Our target is a DUF1667 domain-containing protein from Eubacteriales: MSKRIEKDLICIVCPNGCRLHGVLTEEGKLEVTGNRCIRGNAFAGTELTNPTRSITTTVKTVFEDFPFLPVRTNGEVPKYAVAAVLEELQRLVVTKRMVCGDVVLENAAETGVNIIATMTI

The starting nanobody, numbered sequentially along its chain: QVQLVESGGGLVQAGGSLRLSCAVSGRISSSDDLGWFRQAPGKEREFVATILGDSGRPLYADSVKGRFTISRDTAKNMVFLQMNSLKIEDTALYYCAVYVPRSGVVLLSAKYYDYWGQGTQVTVSS

Structure prediction before any mutation:
């Protein structure tokens, strides 16, 4: 059976910054207060059930003139997977020139999310 | 289809040298990367060295840089690991492996390598 989850949040969907209180009941019902719109309700639901994050970092290259290539995820990964993605990226070395948008690593940490170059080198 | 057979392991005193060989049979591309990994008892398999197929450039783990040299004989379809100044912590089962390149990126993690040998034991004594 699912656990009851209760959390205070600041909505980041718009500049209002609503202070939200979200409850996910044992029955799976989402109860949100403090939101001014349905988007605040949806934000609270995501943060209580499956928080996600995007990642921007650098990876090593073999090139002396460009030793680190900036990269990002092409979507969001589950928050619990962020460390695993970063660990994989620490073990990665780019060995050919890249164009901005090129896929550097497919399916990072088995999340289904790719890592892409954010610069051309 | 692809088989890798390591040889050259053995017992050696600290400070000594060994040369490992890996014979590769079956079809691999000249652009595939060939590398060495090692596994000490109770530890995960760790990267040692790789030689890039497209450039011939070697890459080394920090723990072996300056002491180990990887080389490839394309005509004989072999890869070698010259190990000098051996330390007790170099004791491990050494594996030869093939990485089929994806997007020009080399992953220094064992889980991405496609073909593996059975390993050859290197034991360094004091």
């Amino acid at each position: 059976m699912s656990k009851r989850i209760e959390k205070d949040l600041i909505c980041i969907v718009c500049p209002n910054g609503c202070r939200l209180h979200g409850v996910l009941t044992e029955e799976g019902k989402l109860e949100v207060t403090g939101n001014r719109c349905i988007r605040g309700n949806a934000f609270a639901g995501t943060e209580l059930t499956n928080p996600t994050r995007s990642i921007t970092t650098t990876v090593k290259t073999v090139f002396e003139d460009f030793p680190f290539l900036p990269v990002r995820t092409n979507g969001e990964v589950p928050k619990y997977a962020v460390a695993a993605v970063l660990e994989e990226l620490q073990r990665l070395v780019v060995t050919k020139r890249m164009v901005c948008g090129d896929v550097v690593l497919e399916n990072a940490a088995e999340t289904g999310v790719n890592i892409i170059a954010t610069m051309t080198i | 289809q692809v088989q890798l057979v390591e040889s050259g392991g053995g017992l050696v005193q600290a400070g000594g040298s060994l040369r490992l060989s890996c014979a590769v049979s079956g079809r691999i591309s000249s652009s595939d990367d060939l590398g060495w990994f090692r596994q000490a008892p109770g530890k995960e398999r760790e990267f040692v060295a790789t030689i890039l197929g497209d450039s011939g450039r070697p890459l080394y783990a920090d723990s072996v840089k300056g002491r180990f040299t990887i080389s490839r004989d394309t005509a004989k379809n072999m890869v070698f690991l010259q190990m000098n100044s051996l330390k007790i912590e170099d004791t491990a089962l050494y594996y030869c492996a093939v990485y089929v390149p994806r997007s020009g990126v080399v992953l220094l993690s064992a889980k991405y390598y496609d073909y593996w040998g059975q390993g050859t034991q290197v034991t360094v004594s004091s």

All structures and outcomes here come from a structural model, so they are plausible predictions that no experiment has checked.

The first variant combined G104W and V106F in the nanobody's CDR3, and predicted binding was greatly reduced. G104 and V106 had made backbone hydrogen bonds with T95 and V93 of the target, much as neighboring strands do. With the two aromatics, the model could no longer place the binder reliably. Their bulk may have obstructed that pairing, though we cannot blame either alone.

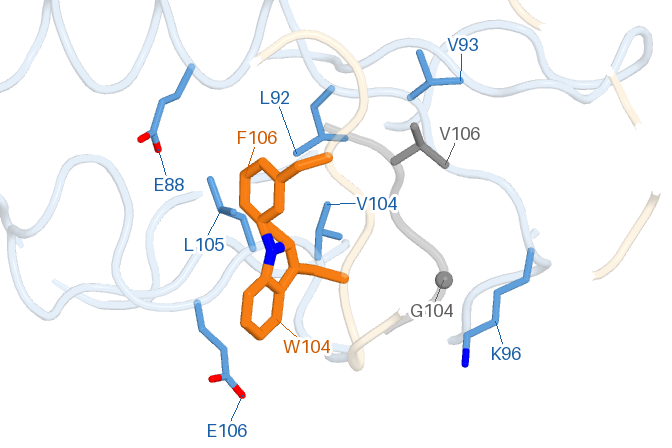
G104W and V106F overlaid on the earlier pose near target L92, V93 and K96, with old side chains in gray, new ones in orange and target residues in blue. Dashes in these pictures mark polar contacts in a single prediction; the discussion ignores those that don't recur across predictions.

Next came L107I with S109Y, also in CDR3, for a predicted gain. I107 kept the leucine's contacts with target L92 and L105 and added R91. S109 had only grazed R91, whereas tyrosine lay against both R91 and E88 on the target's helix. Binder V106 lost its packing against T95. Both edits entered the working design, their separate contributions still unknown.

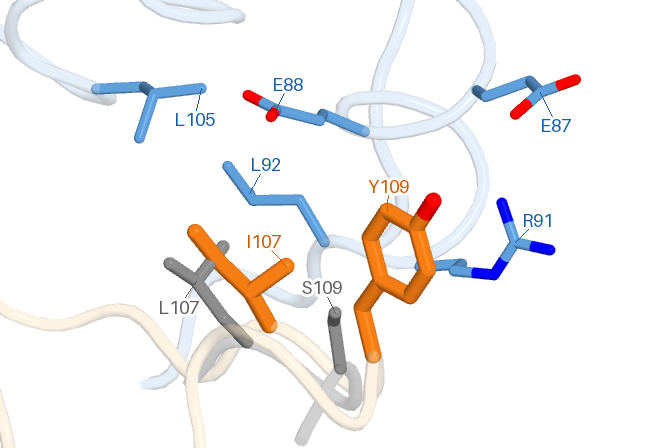
L107I and S109Y with target E88, R91, L92 and L105.

Y109S then restored the serine, and was predicted to improve binding. The tyrosine's packing gave way to a faint touch on target R91, while binder K111 gained a salt bridge to target E110. This became the working design. It differed from the start only by L107I, so the isoleucine was helpful by itself in the model, perhaps because it fitted the hydrophobic patch beside target L92 better.

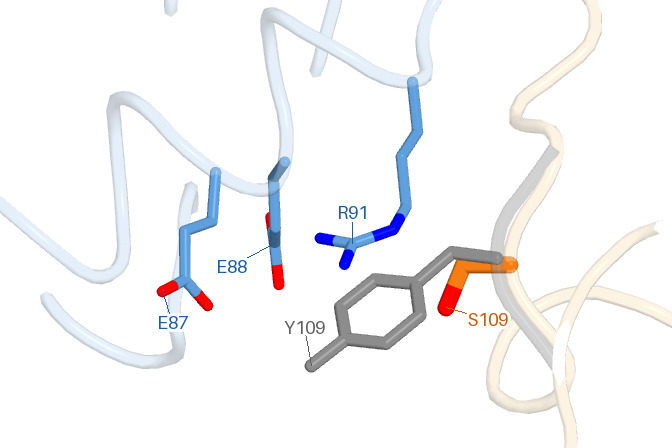
Y109S with target E87, E88 and R91.

Further along CDR3, Y112R brought a large predicted loss. The tyrosine had hydrogen-bonded to target E88 and rested against E88 and L105. Arginine formed a salt bridge with E88, stayed against L105 and reached the backbone of target E106 and N107. Other contacts shifted too: binder D54, V105 and V106 gained some, while R57, I107 and K111 lost some. The new bonds apparently did not make up for the ring and the original fit, so Y112 stayed.

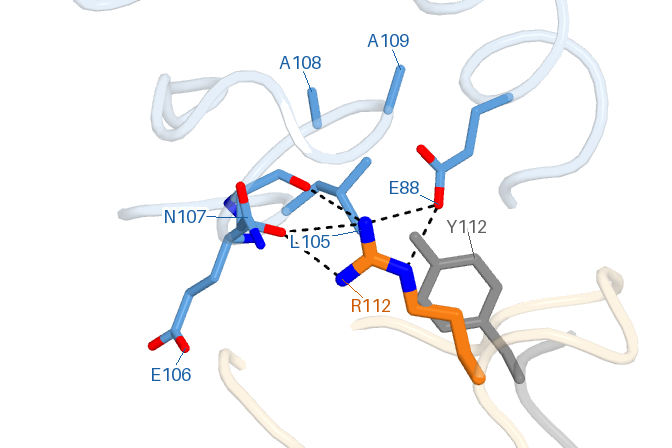
Y112R with target E88, L105, E106 and N107.

With Y112G, the variant was far inferior by the score. Glycine offered neither a hydroxyl for target E88 nor a ring to cover E88 and L105, and no dependable binding pose emerged. This suggested that the tyrosine helped anchor the loop.

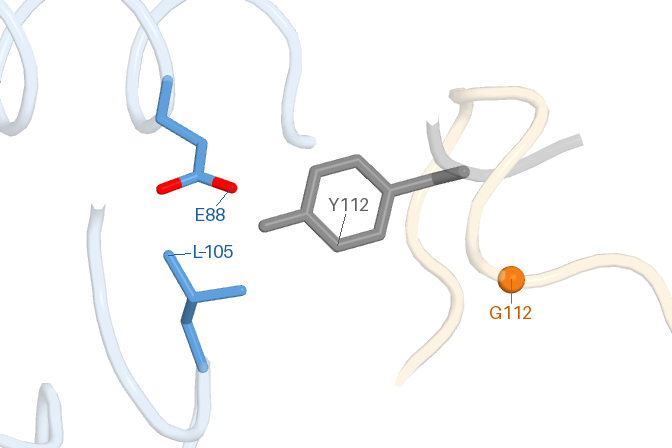
Y112G with target E88 and L105.

G104T together with S109Q was predicted to impair binding severely. In the working design, the backbone of G104 bonded to target T95 and K96, and S109 just brushed R91. The variant's placement was uncertain. A branched threonine could have disturbed the close backbone approach, but the glutamine's share was not separated out.

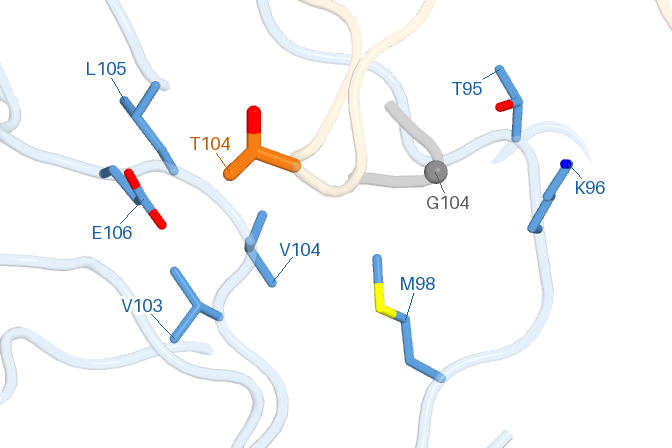
G104T overlaid on the earlier pose near target T95, K96 and M98.

L108I, in the same loop, was predicted to be very harmful. The backbone hydrogen bond to target R91 survived, but the side chain's packing moved from V93 to R91, and binder K111 lost its bridge to target E110. Isoleucine branches closer to the backbone than leucine, which may have been awkward here. Notice that the swap favored at 107 was disfavored just one residue along.

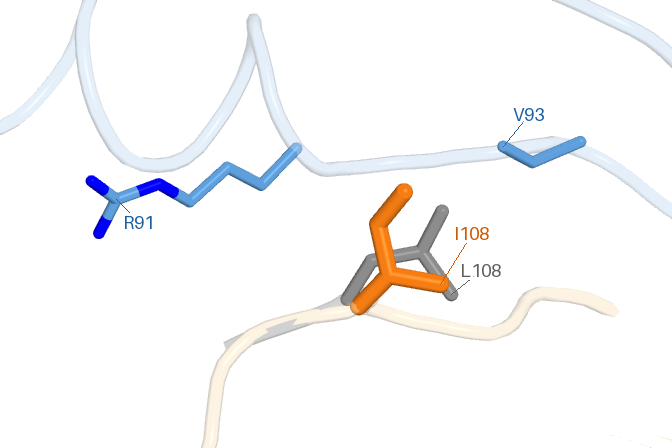
L108I with target R91 and V93.

Pairing S109T with Y112D sharply reduced predicted binding. The serine's light contact with target R91 and the tyrosine's hold on E88 and L105 gave way to a complex the model could not settle. Aspartate removed the ring and would put a negative charge near E88, a plausible cause, although the threonine may also have contributed.

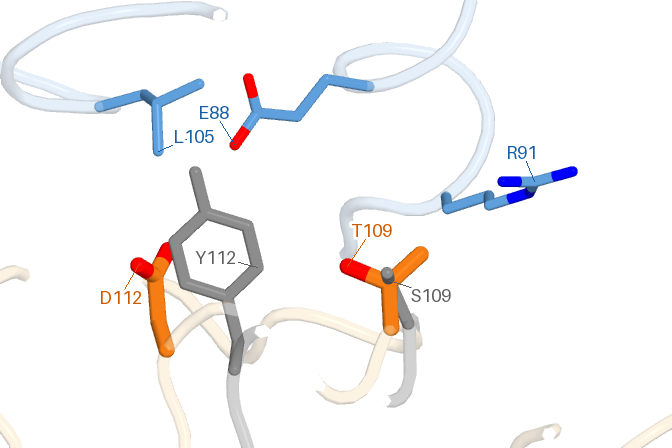
S109T and Y112D with target E88, R91 and L105.

Over in CDR2, D54L produced a large predicted loss. The aspartate had made only marginal contact with target K96, and leucine made no consistent contact with the target. Attraction to the lysine, or support for the loop's shape, may have mattered, but the contacts alone did not explain so large an effect.

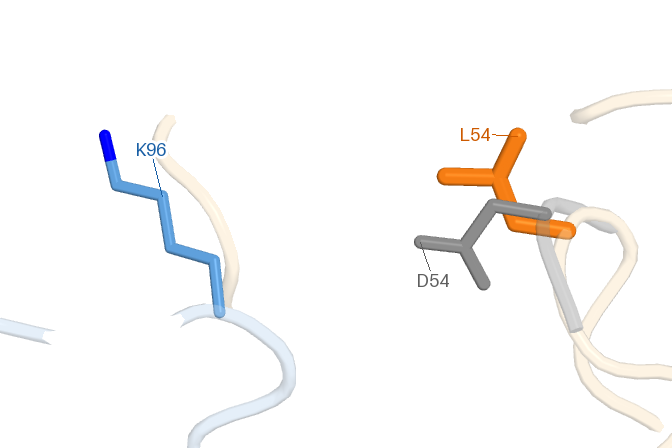
D54L with target K96.

Back in CDR3, S103E was predicted to impair binding. Serine had skimmed target M98, V103 and V104, and glutamate skimmed only M98 and V103. A charge may have been unwelcome beside these nonpolar residues, though such faint contacts were thin evidence. The working design kept its serine.

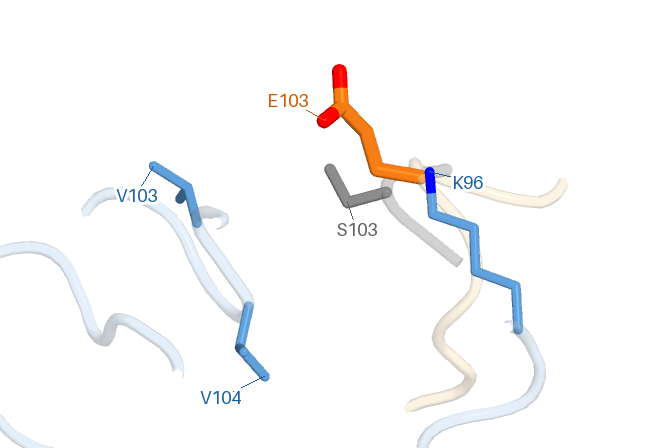
S103E with target K96, V103 and V104.

For Y112K, predicted binding was much reduced. Lysine formed a salt bridge with target E88 but gave up the tyrosine's packing on E88 and L105. Meanwhile, its binder neighbor K111 lost its bridges to both E88 and E110. The new lysine may simply have taken over a partner that was already engaged, at the cost of the ring.

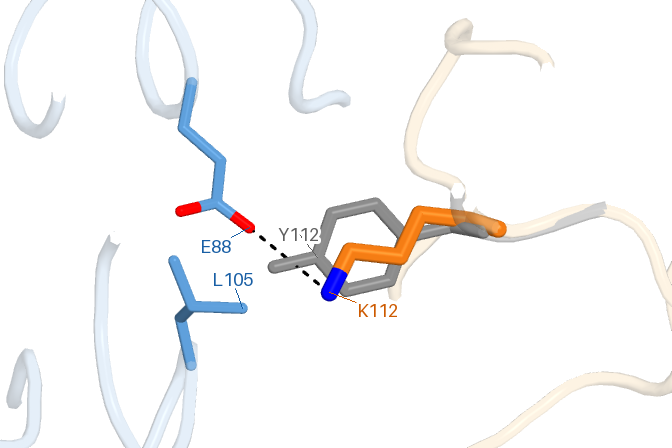
Y112K with target E88 and L105.

G104I, made alone, was far inferior by the score. Where glycine had bonded through its backbone to target T95 and K96, isoleucine left the model without a credible pose. Here we can attribute the loss to position 104, which probably needed glycine's small size or its freedom of backbone angles.

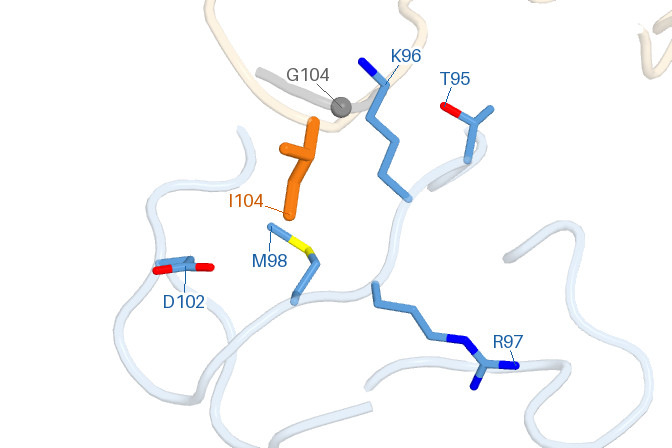
G104I with target T95, K96 and M98.

The combination of G104P and V106E was predicted to be very harmful. Proline retained backbone bonding to target T95 and K96 and added packing on K96, while glutamate retained the backbone bond to V93. Further along the binder, however, I107 lost contact with target R91, K111 with E110, and Y112 no longer packed against E88. A stiffer loop or the new charge may have shifted the fit. Keeping the backbone pairing was evidently not enough.

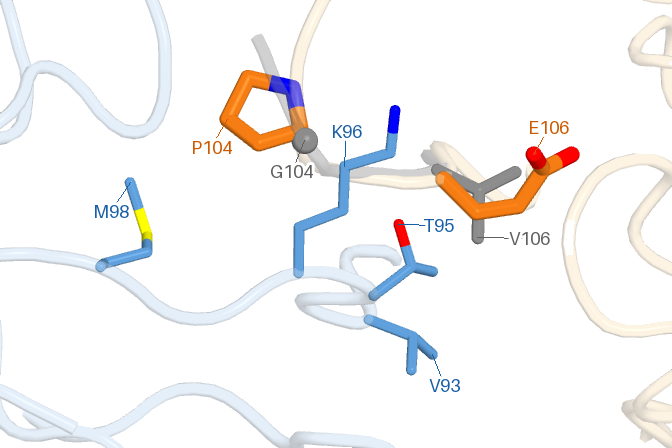
G104P and V106E with target V93, T95 and K96.

S109M yielded a predicted gain and was carried into the working design. In place of serine's glancing contact with target R91, methionine lay against E88 and R91, whose side chains have nonpolar stretches beneath their charged tips. Recall that tyrosine had touched the same pair yet ranked below serine, so contact alone did not explain the gain. A slender, flexible chain may have settled there more easily than a rigid ring.

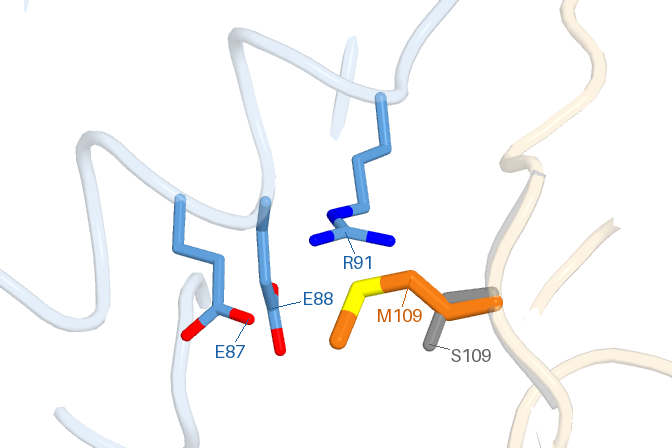
S109M with target E87, E88 and R91.

With G104S and L108S together, predicted binding was heavily reduced. The original residues had made backbone bonds at opposite ends of the paired stretch, G104 with target T95 and K96, and L108 with R91. With the serines, the pose became unreliable. Losing either glycine's flexibility or leucine's hydrophobic bulk could have been responsible.

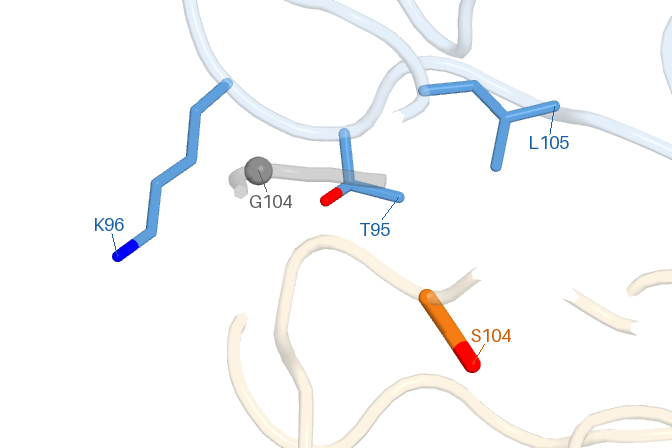
G104S overlaid on the earlier pose near target T95, K96 and L105.

L59M, in CDR2, left predicted binding essentially unchanged. Methionine rested against target V93 just as leucine had, suggesting that either hydrophobic side chain could serve. The working design retained leucine.

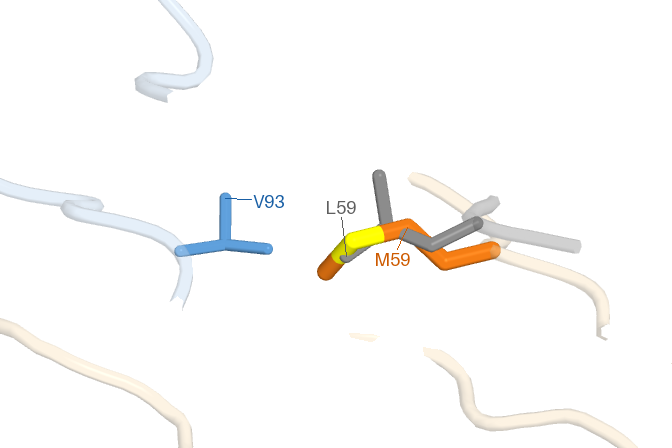
L59M with target V93.

S103V combined with Y112R was inferior by the score. Valine brushed target M98, V103 and V104 as lightly as serine had. Arginine exchanged the tyrosine's hydrogen bond and packing at target E88 for a salt bridge. The loss was milder than for Y112R alone, but the working design had since acquired M109, so we cannot credit the valine. Neither edit was kept.

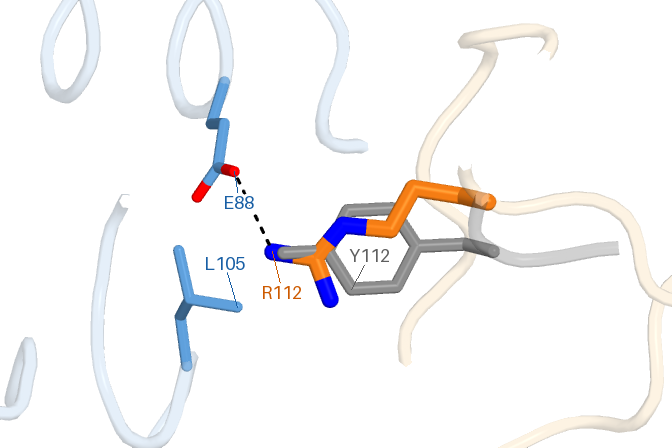
Y112R with target E88 and L105.

The best design overall therefore carried L107I and S109M. It had a confidently modelled interface and was far superior to the start by the score: QVQLVESGGGLVQAGGSLRLSCAVSGRISSSDDLGWFRQAPGKEREFVATILGDSGRPLYADSVKGRFTISRDTAKNMVFLQMNSLKIEDTALYYCAVYVPRSGVVILMAKYYDYWGQGTQVTVSS

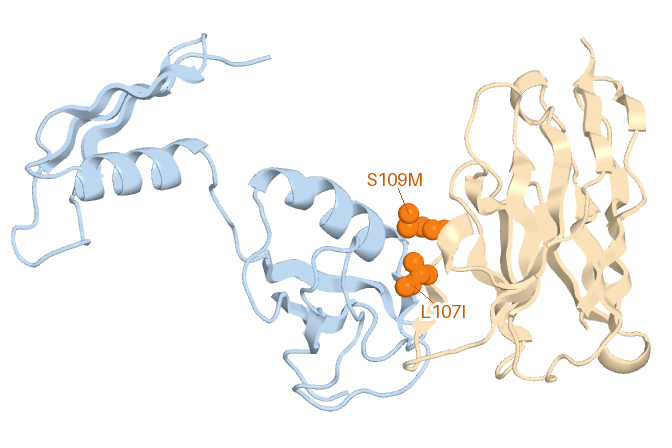
The whole final complex, with the target in pale blue, the binder in pale orange and the side chains that differ from the start as orange spheres.

So what does this target want? The predictions favor a CDR3 that runs along target residues R91 to K96, held by backbone hydrogen bonds from binder positions 104, 106 and 108. They favor glycine at 104 and leucine at 108. Valine stayed at 106, though it was never replaced alone. Hydrophobic side chains cover the same stretch, with binder V105 against target L92 and V94, and isoleucine preferred to leucine at 107, against L92.

At the target's helix, the predictions favor methionine at binder position 109, lying across E88 and R91, and tyrosine at 112, which both hydrogen-bonds to E88 and packs against it, while K111 supplies the salt bridge. CDR2 adds support, with L52 against target T95, R57 at V62, and leucine or methionine at 59 against V93.

In the binder, the predictions argue against replacing G104, isoleucine at 108, tyrosine at 109, glutamate at 103 and leucine in place of D54. They also disfavor trading Y112 for glycine or a charged residue, even one that forms a salt bridge with the target.